User: A methionine sits on a helical face of a bacterial ABM domain-containing protein, between two alanines and close to several charged side chains. That face is the target site for a 67-residue minibinder.

Target sequence: MATHALWQADVADFDAWLKVFREDRAMRKAAGIRDLHIWRDPDRADHAVALFEITNLASAQAFFDSEELAMHHERGGIAHITVKLLTPV

Starting binder: DEDDEFSEEDLEDFLKFYFDYYFPDLDEETKAEYRDEFLRFYEEWRKNNGGNPREALRPFLELIRRR

Computed backbone of the complex, before any changes:
């Protein structure tokens, strides 16, 4: 059962994205997703990486796949989103 | 510790995300009134339910739609 998610995306304006990403914390929390780390690729200023803890897998998966989130990302100029679900060993 | 609890600020951010999606053309004064109504609804609703506002959202929207 997945306990974490590694999220990556290309962001047109990192500082603007980060402000919105922080405002979005509450809806992620409501979906069972908690922020652990947020990173910027030192070699790619337009690339963001986040590590999440998943406290409700079904809810988190539904949120990641939701139309609401997809429209939110499209309007924010976020592209090439990947989400990798991770399980403990 | 109560990491799963939602502060008033958390609830306001949560509602902005969903109200912008469900009510994109609604004026800000009416959105603020709905926010206050949701907060009162949520406080009563969670007495018999979990504290997750996402679960309270659909019943609230149905209530608003019927009037």
């Amino acid at each position: 059962m997945a306990t974490h998610a590694l999220w990556q995306a290309d962001v047109a304006d990192f500082d603007a994205w980060l402000k919105v990403f922080r405002e979005d914390r509450a809806m992620r929390k409501a979906a069972g997703i908690r922020d652990l780390h947020i990173w910027r690729d030192p070699d790619r200023a337009d690339h963001a990486v986040a590590l999440f803890e998943i406290t409700n897998l079904a809810s988190a998966q539904a949120f990641f796949d939701s139309e609401e989130l997809a429209m939110h990302h499209e309007r924010g100029g976020i592209a090439h989103i990947t989400v990798k679900l991770l399980t403990p060993v | 510790d109560e990491d799963d609890e939602f502060s008033e600020e958390d609830l306001e951010d949560f509602l902005k995300f969903y109200f912008d999606y469900y009510f994109p053309d609604l004026d800000e004064e009416t959105k603020a009134e709905y926010r206050d109504e949701f907060l009162r609804f949520y406080e009563e609703w969670r007495k018999n339910n979990g504290g997750n506002p996402r679960e309270a959202l659909r019943p609230f929207l149905e209530l608003i739609r019927r009037r």

How do the two meet?

Model: All structures and binding effects here are computed predictions, with none measured in a laboratory. The methionine is target M27, and binder F14 and F17 rest against it from helix 1. Binder Y18, Y21 and Y22 gather around target E68, while binder F6, N52 and R54 meet target A30.

User: What does the binder mutation pair F6→Y/Y21→R do to binding?

Model: Predicted binding becomes much weaker. Binder F6, in a loop, lies against target K29 and A30, and Y21 against target E68 and M71. The variant has no reliable pose, so the effect of the added hydroxyl cannot be separated from that of the added charge.

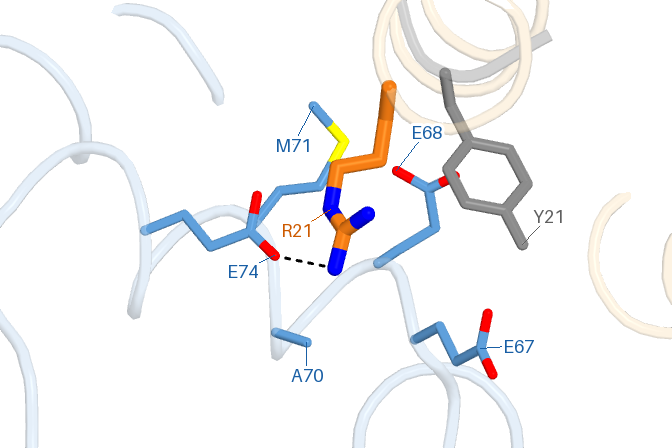
Y21→R near target E67, E68 and M71, with the old side chain gray, the new one orange and target residues blue. In every panel, a dashed line is a polar contact in that particular model; a bond that most other predictions lack is treated as absent in the text.

User: What is the expected effect of D13→V/F14→Q/Y18→F?

Model: It is expected to diminish binding greatly. Binder D13 only grazes target E23 and A26, F14 covers target M27 and A30, and Y18 meets target E68. No dependable pose emerges. A polar glutamine may suit that nonpolar patch poorly, though the other mutations could contribute.

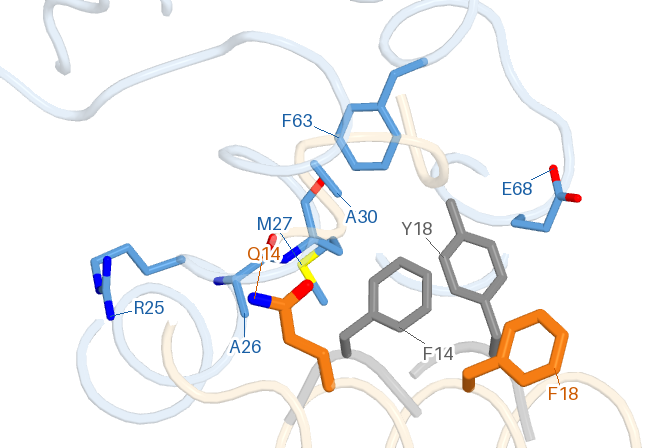
Y18→F and F14→Q overlaid on the earlier pose, near target M27, A30 and E68.

User: Is F17→H/Y18→R/R54→I an improvement or a regression?

Model: A large predicted regression, with no clear placement on the target. Binder F17 nestles among target M27, F63, E68 and H72, where histidine would be smaller and more polar. The variant also replaces Y18 beside target E68, and R54 of helix 3, whose hydrogen bond to target S59 an isoleucine side chain cannot make.

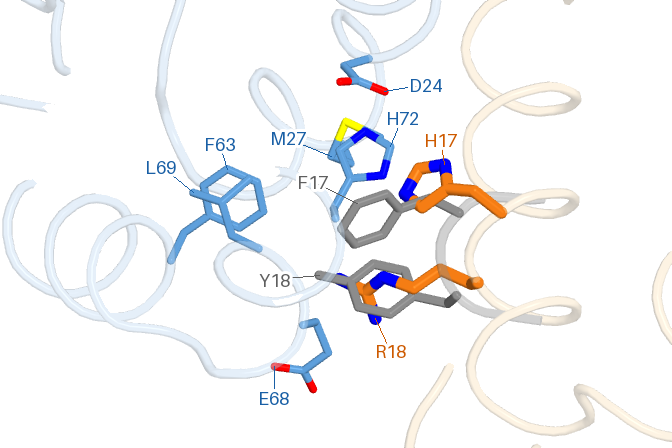
F17→H and Y18→R overlaid on the earlier pose, near target M27, F63, E68 and H72.

User: How does E5→W/F17→L affect the bound state?

Model: The modelled bound state is strongly destabilised, and its geometry is uncertain. Binder E5, in a loop, has a backbone hydrogen bond with target K29. Leucine keeps position 17 hydrophobic but lacks the broad ring, which may matter beside target F63 and H72.

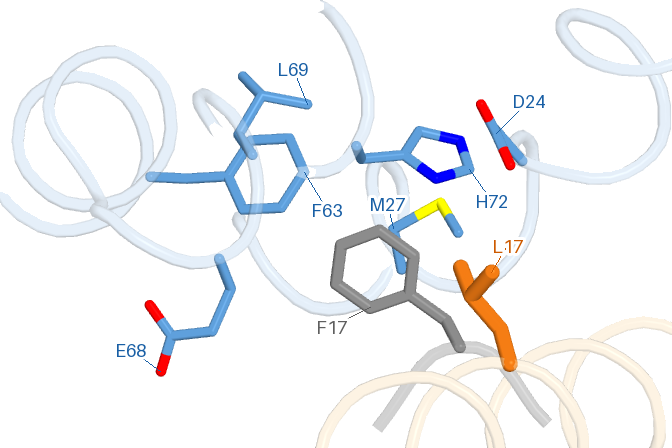
F17→L overlaid on the earlier pose, among target M27, F63 and H72.

User: Is F6→W/F14→V likely to hurt the interaction?

Model: No, it is predicted to help, and this variant becomes the running best. Binder W6 keeps the contacts with target K29 and A30, while V14 touches target A26 and M27 instead of M27 and A30. Binder D10, F17 and Y21 gain contacts with target A26, D24 and E67, respectively. A smaller residue at 14 may let helix 1 settle closer, but the larger ring at 6 could matter as much.

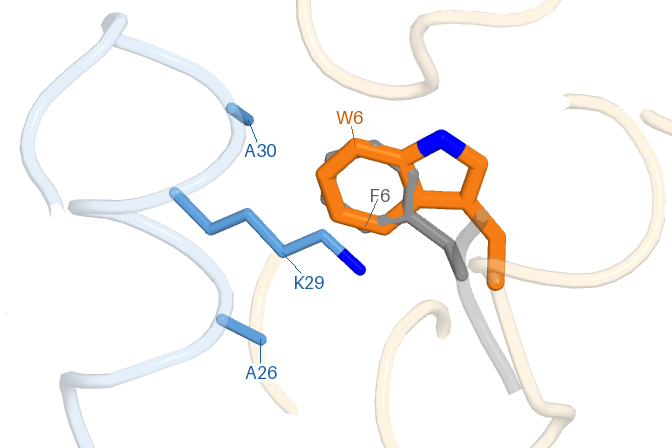
F6→W beside target A26, K29 and A30.

User: Is D10→L/Y22→N an upgrade?

Model: No, a steep predicted downgrade, without a trustworthy pose. Binder D10 forms a salt bridge with target R25, which leucine cannot do. Binder Y22 hydrogen-bonds to target E68, and asparagine may be too short to reach it.

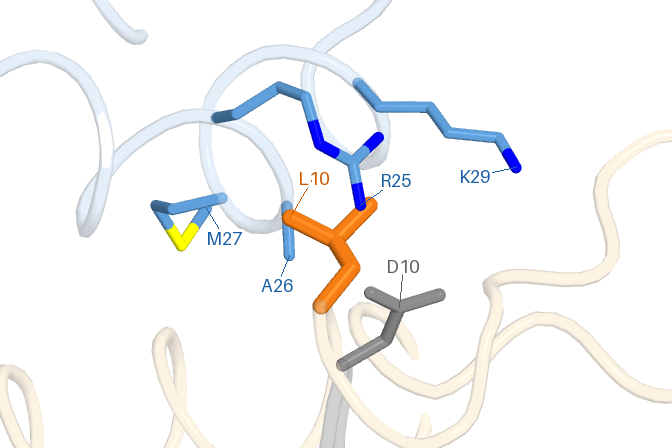
D10→L overlaid on the earlier pose, near target R25 and A26.

User: What consequence does L63→E have for binding?

Model: Predicted binding is about unchanged, so the running best keeps L63. Neither leucine nor glutamate at this helix 3 position makes a lasting contact with the target, which probably explains why the new charge is tolerated.

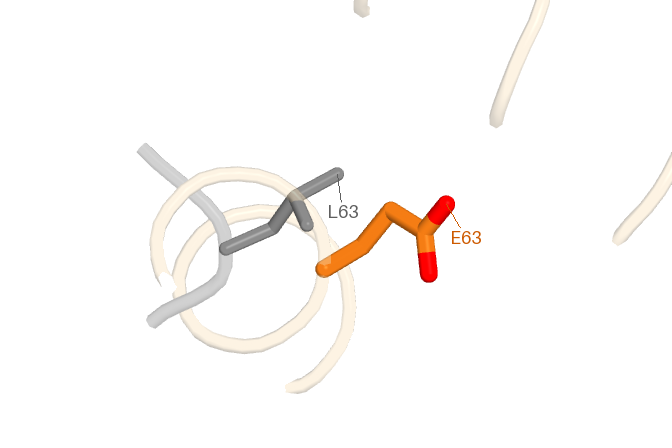
L63→E with the old binder overlaid on the new pose and no target residue near enough to draw.

User: What should I expect from Y18→A/D20→Y/P24→Y?

Model: Binding is expected to fall sharply. Binder Y18 lies against target M27 and E68, D20 has a backbone hydrogen bond with target R75, and loop residue P24 brushes that same arginine. The variant cannot be placed reliably. Lost packing or crowding by the new rings at the end of helix 1 could be responsible.

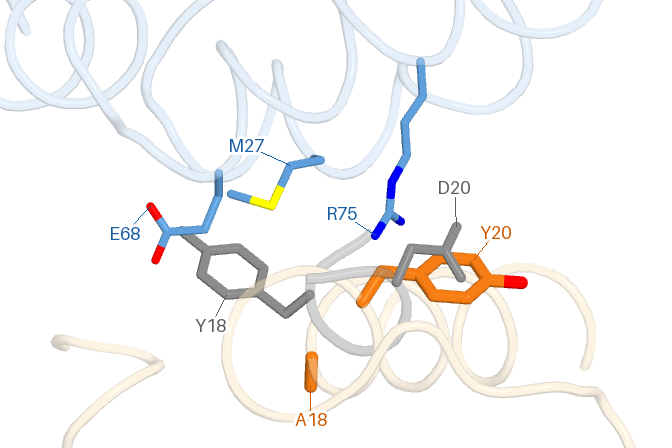
D20→Y and Y18→A overlaid on the earlier pose, near target M27, E68 and R75.

User: Does E5→Q/D10→A improve on the running best or fall behind it?

Model: It falls far behind in the predictions and finds no settled pose. Alanine removes the charge that pairs binder D10 with target R25. That seems a likelier cause than glutamine at 5, which could in principle keep the backbone hydrogen bond with target K29, but neither mutation is isolated.

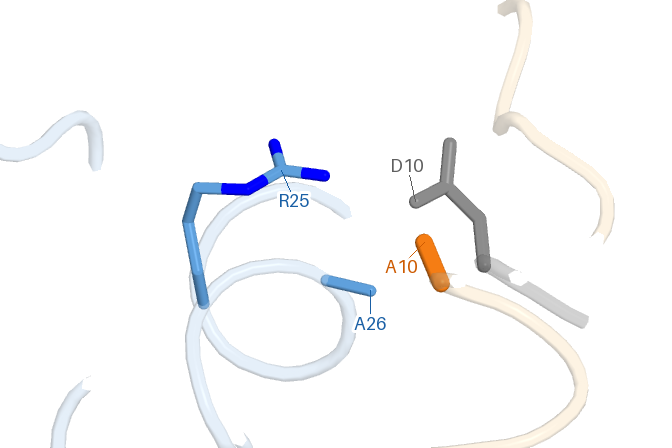
D10→A overlaid on the earlier pose, beside target R25 and A26.

User: How would you characterise the impact of V14→W/F17→R/R54→H on the bound state?

Model: It is predicted to be severely destabilised, leaving the new contacts unknown. Tryptophan adds bulk where binder V14 meets target A26 and M27, and arginine brings a charge to where F17 touches target M27, F63 and L69. Histidine also lacks the reach of binder R54, which spans target M27, A30, A31 and F63. Any of these could spoil the fit.

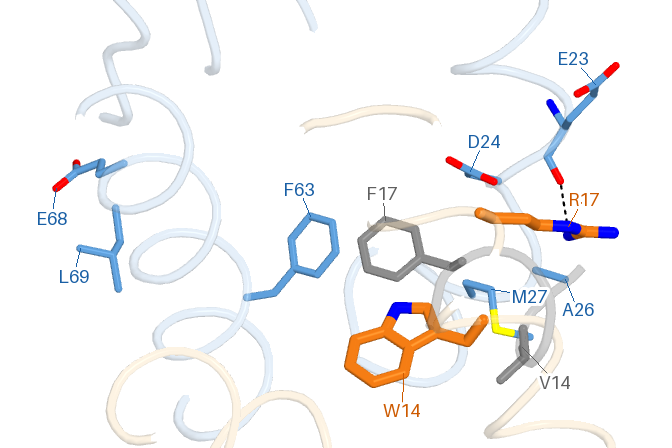
F17→R and V14→W near target A26, M27, F63 and L69.

User: Would D1→S/E2→D/V14→I hurt the interaction?

Model: No, it is expected to help, and all three mutations join the running best. Binder positions 1 and 2 have no persistent target contact before or after. I14 touches target A26 and M27 as valine does, so its extra carbon may fill the space better, although the terminal mutations could also play a part.

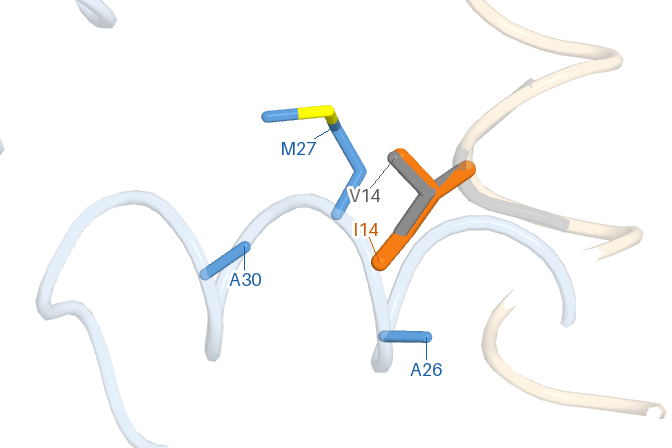
V14→I beside target A26, M27 and A30.

User: Does E5→Q/N52→I count as an upgrade?

Model: No, it is a major computed downgrade, with no convincing pose. Binder E5 now only skims target K29. Loop residue N52 rests on target A30 and hydrogen-bonds to its backbone, so losing that amide is the more plausible cause.

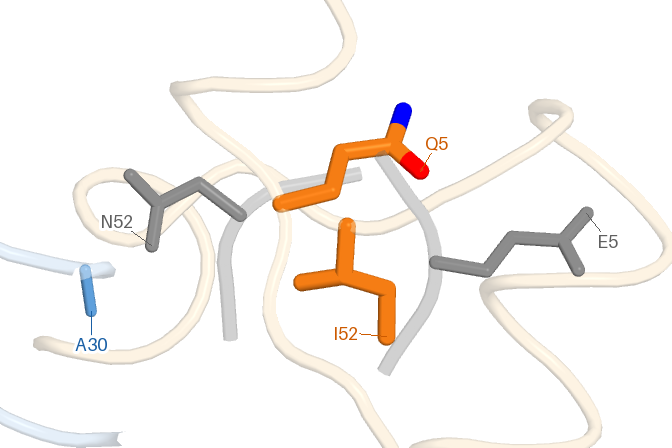
E5→Q and N52→I overlaid on the earlier pose, with target A30.

User: What happens to binding with D10→P/F17→L/R54→D?

Model: Predicted binding becomes far weaker, and the binder's placement is unresolved. Proline removes the salt bridge to target R25 and may distort helix 1. Leucine takes away the ring beside target M27 and F63, and aspartate puts a short acid where the long binder R54 reaches target S59.

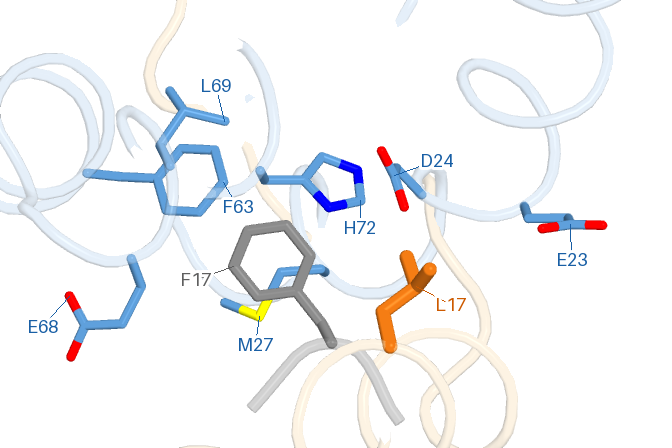
F17→L overlaid on the earlier pose, near target D24, M27, F63 and H72.

User: What effect is expected from I14→M/F17→M/N52→F?

Model: Much diminished binding is expected. Binder I14 and F17 both press on target M27, and flexible methionines may reproduce their shapes poorly despite being hydrophobic. Phenylalanine cannot supply the hydrogen bond from binder N52 to target A30. Without a reliable pose, these causes stay entangled.

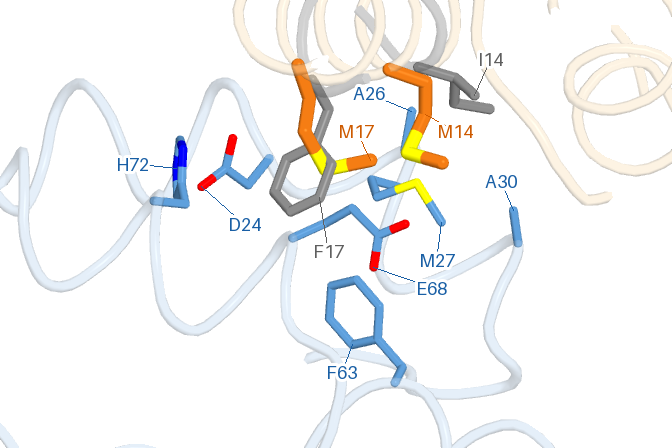
F17→M and I14→M overlaid on the earlier pose, near target A26, M27 and F63.

User: Is W45→F an improvement or a regression over the running best?

Model: A large predicted regression. Neither residue at this helix 2 position holds a contact with the target, yet the pose shifts. Binder D10 loses its salt bridge to target R25, and N52 its packing against target A30. The tryptophan may support the binder's own fold and so position the residues that do touch.

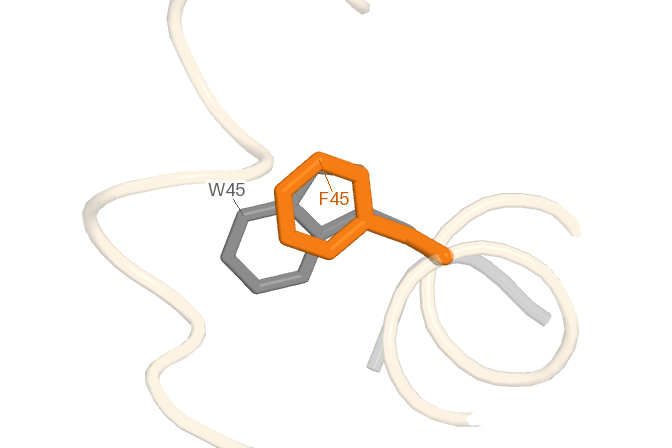
W45→F with the old binder overlaid on the new pose and no target residue within drawing range.

User: What does N52→Y do to the bound state?

Model: The modelled bound state is greatly destabilised, with no well-defined pose. This single mutation shows that binder position 52 matters in its own right. The small amide hydrogen-bonds to the backbone of target A30, and a bulky tyrosine probably cannot match that geometry. The same reasoning fits isoleucine and phenylalanine there.

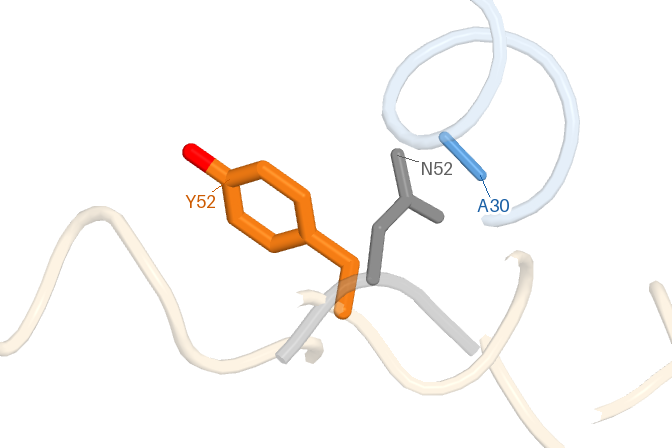
N52→Y overlaid on the earlier pose, beside target A30.

User: Is D4→S/W6→Q/F17→S likely to harm the interaction?

Model: Yes, the predicted harm is severe, and no credible pose remains. Binder D4 hardly reaches target K29, but W6 covers target K29 and A30, and F17 fills the space bordered by target M27, F63 and H72. Swapping both rings for smaller polar groups probably sacrifices much of the buried surface.

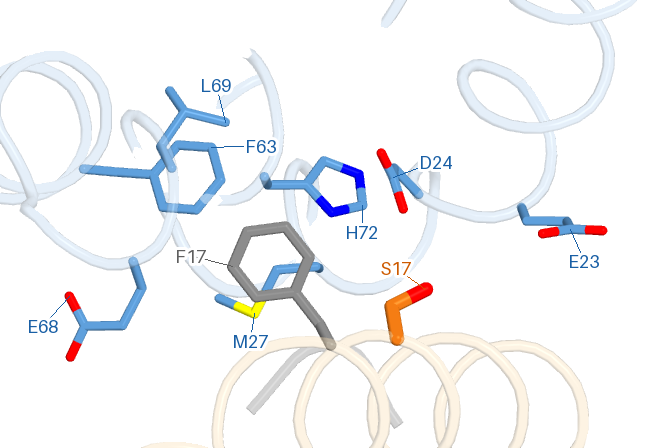
F17→S overlaid on the earlier pose, among target M27, F63, L69 and H72.

User: Is Y21→A an upgrade?

Model: Yes, a predicted upgrade, and it becomes the running best. Binder Y21 touches target E67, E68 and M71, whereas A21 touches only E68. Binder Y22 now leans on target E68 and M71, and K16 gains a salt bridge with target E23. In exchange, binder Y18 leaves target M27 and E68, and R54 loses its hydrogen bond to target S59. Alanine favors helices, and its small size may let its neighbours fit better.

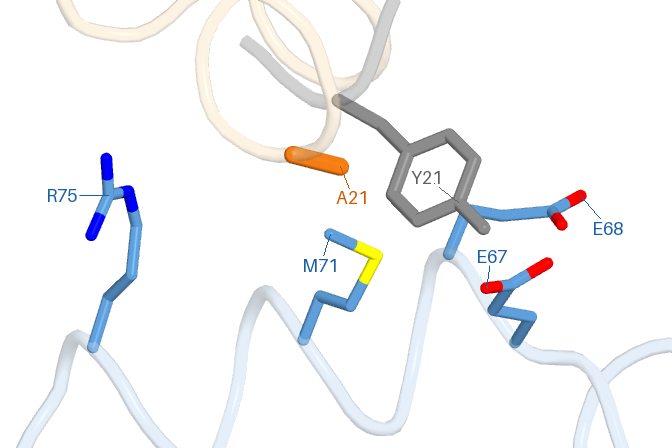
Y21→A near target E67, E68, M71 and R75.

User: What consequence does D10→E/K16→R/E55→A have for binding?

Model: Computed binding becomes much weaker, with no secure pose. Binder D10 rests on target A26, K16 pairs with target E23, and E55 in helix 3 has no regular target partner. The mutations at 10 and 16 keep their charges but add length, which may matter, although the contacts do not settle the cause.

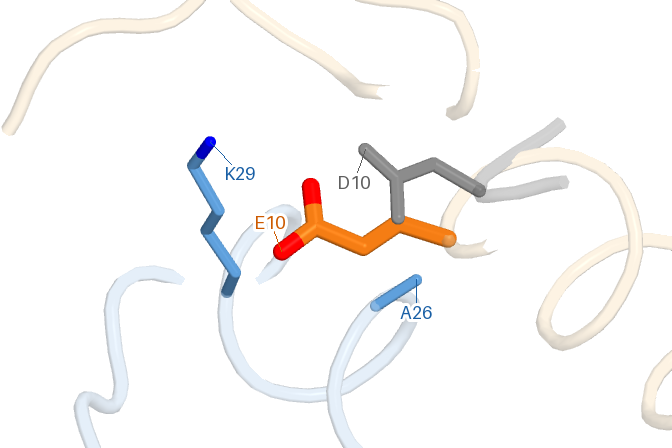
D10→E overlaid on the earlier pose, near target A26 and K29.

User: Which design comes out best overall?

Model: The one carrying D1→S/E2→D/F6→W/F14→I/Y21→A. It is predicted to bind far better than the start, with a confidently modelled interface.

Final binder: SDDDEWSEEDLEDILKFYFDAYFPDLDEETKAEYRDEFLRFYEEWRKNNGGNPREALRPFLELIRRR

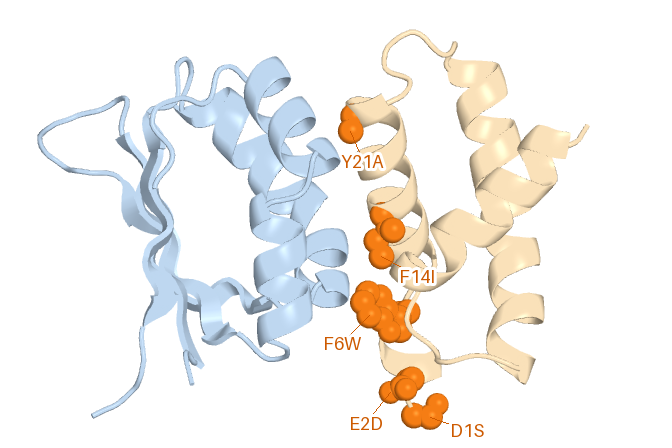
The whole final complex, with the target pale blue, the binder pale orange and side chains that differ from the start as orange spheres.

User: What does this target want from a binder?

Model: The predictions favor well-fitted hydrophobic side chains around target M27. Binder F17 is central, touching target D24, M27, F63, E68, L69 and H72. Beside it they favor a medium, branched isoleucine at 14 against target A26 and M27, and tryptophan at 6 over target K29 and A30. A small alanine at 21 goes well with tyrosine at 22, which lies along target E67, E68 and M71 and hydrogen-bonds to E68.

Polar residues complete the modelled interface. Binder N52 hydrogen-bonds to the backbone of target A30, K16 pairs with target E23, and R54 stretches across target M27, A30, A31 and F63 while pairing with E68. The short binder D10 sits against target A26, and D20 and P24 meet target R75.

The clearest things to avoid are tyrosine at binder position 52 and shrinking W45 to phenylalanine, each very costly on its own. Every variant replacing binder F17, D10 or R54 also fares far worse, though always alongside other mutations, so the predictions favor keeping all three.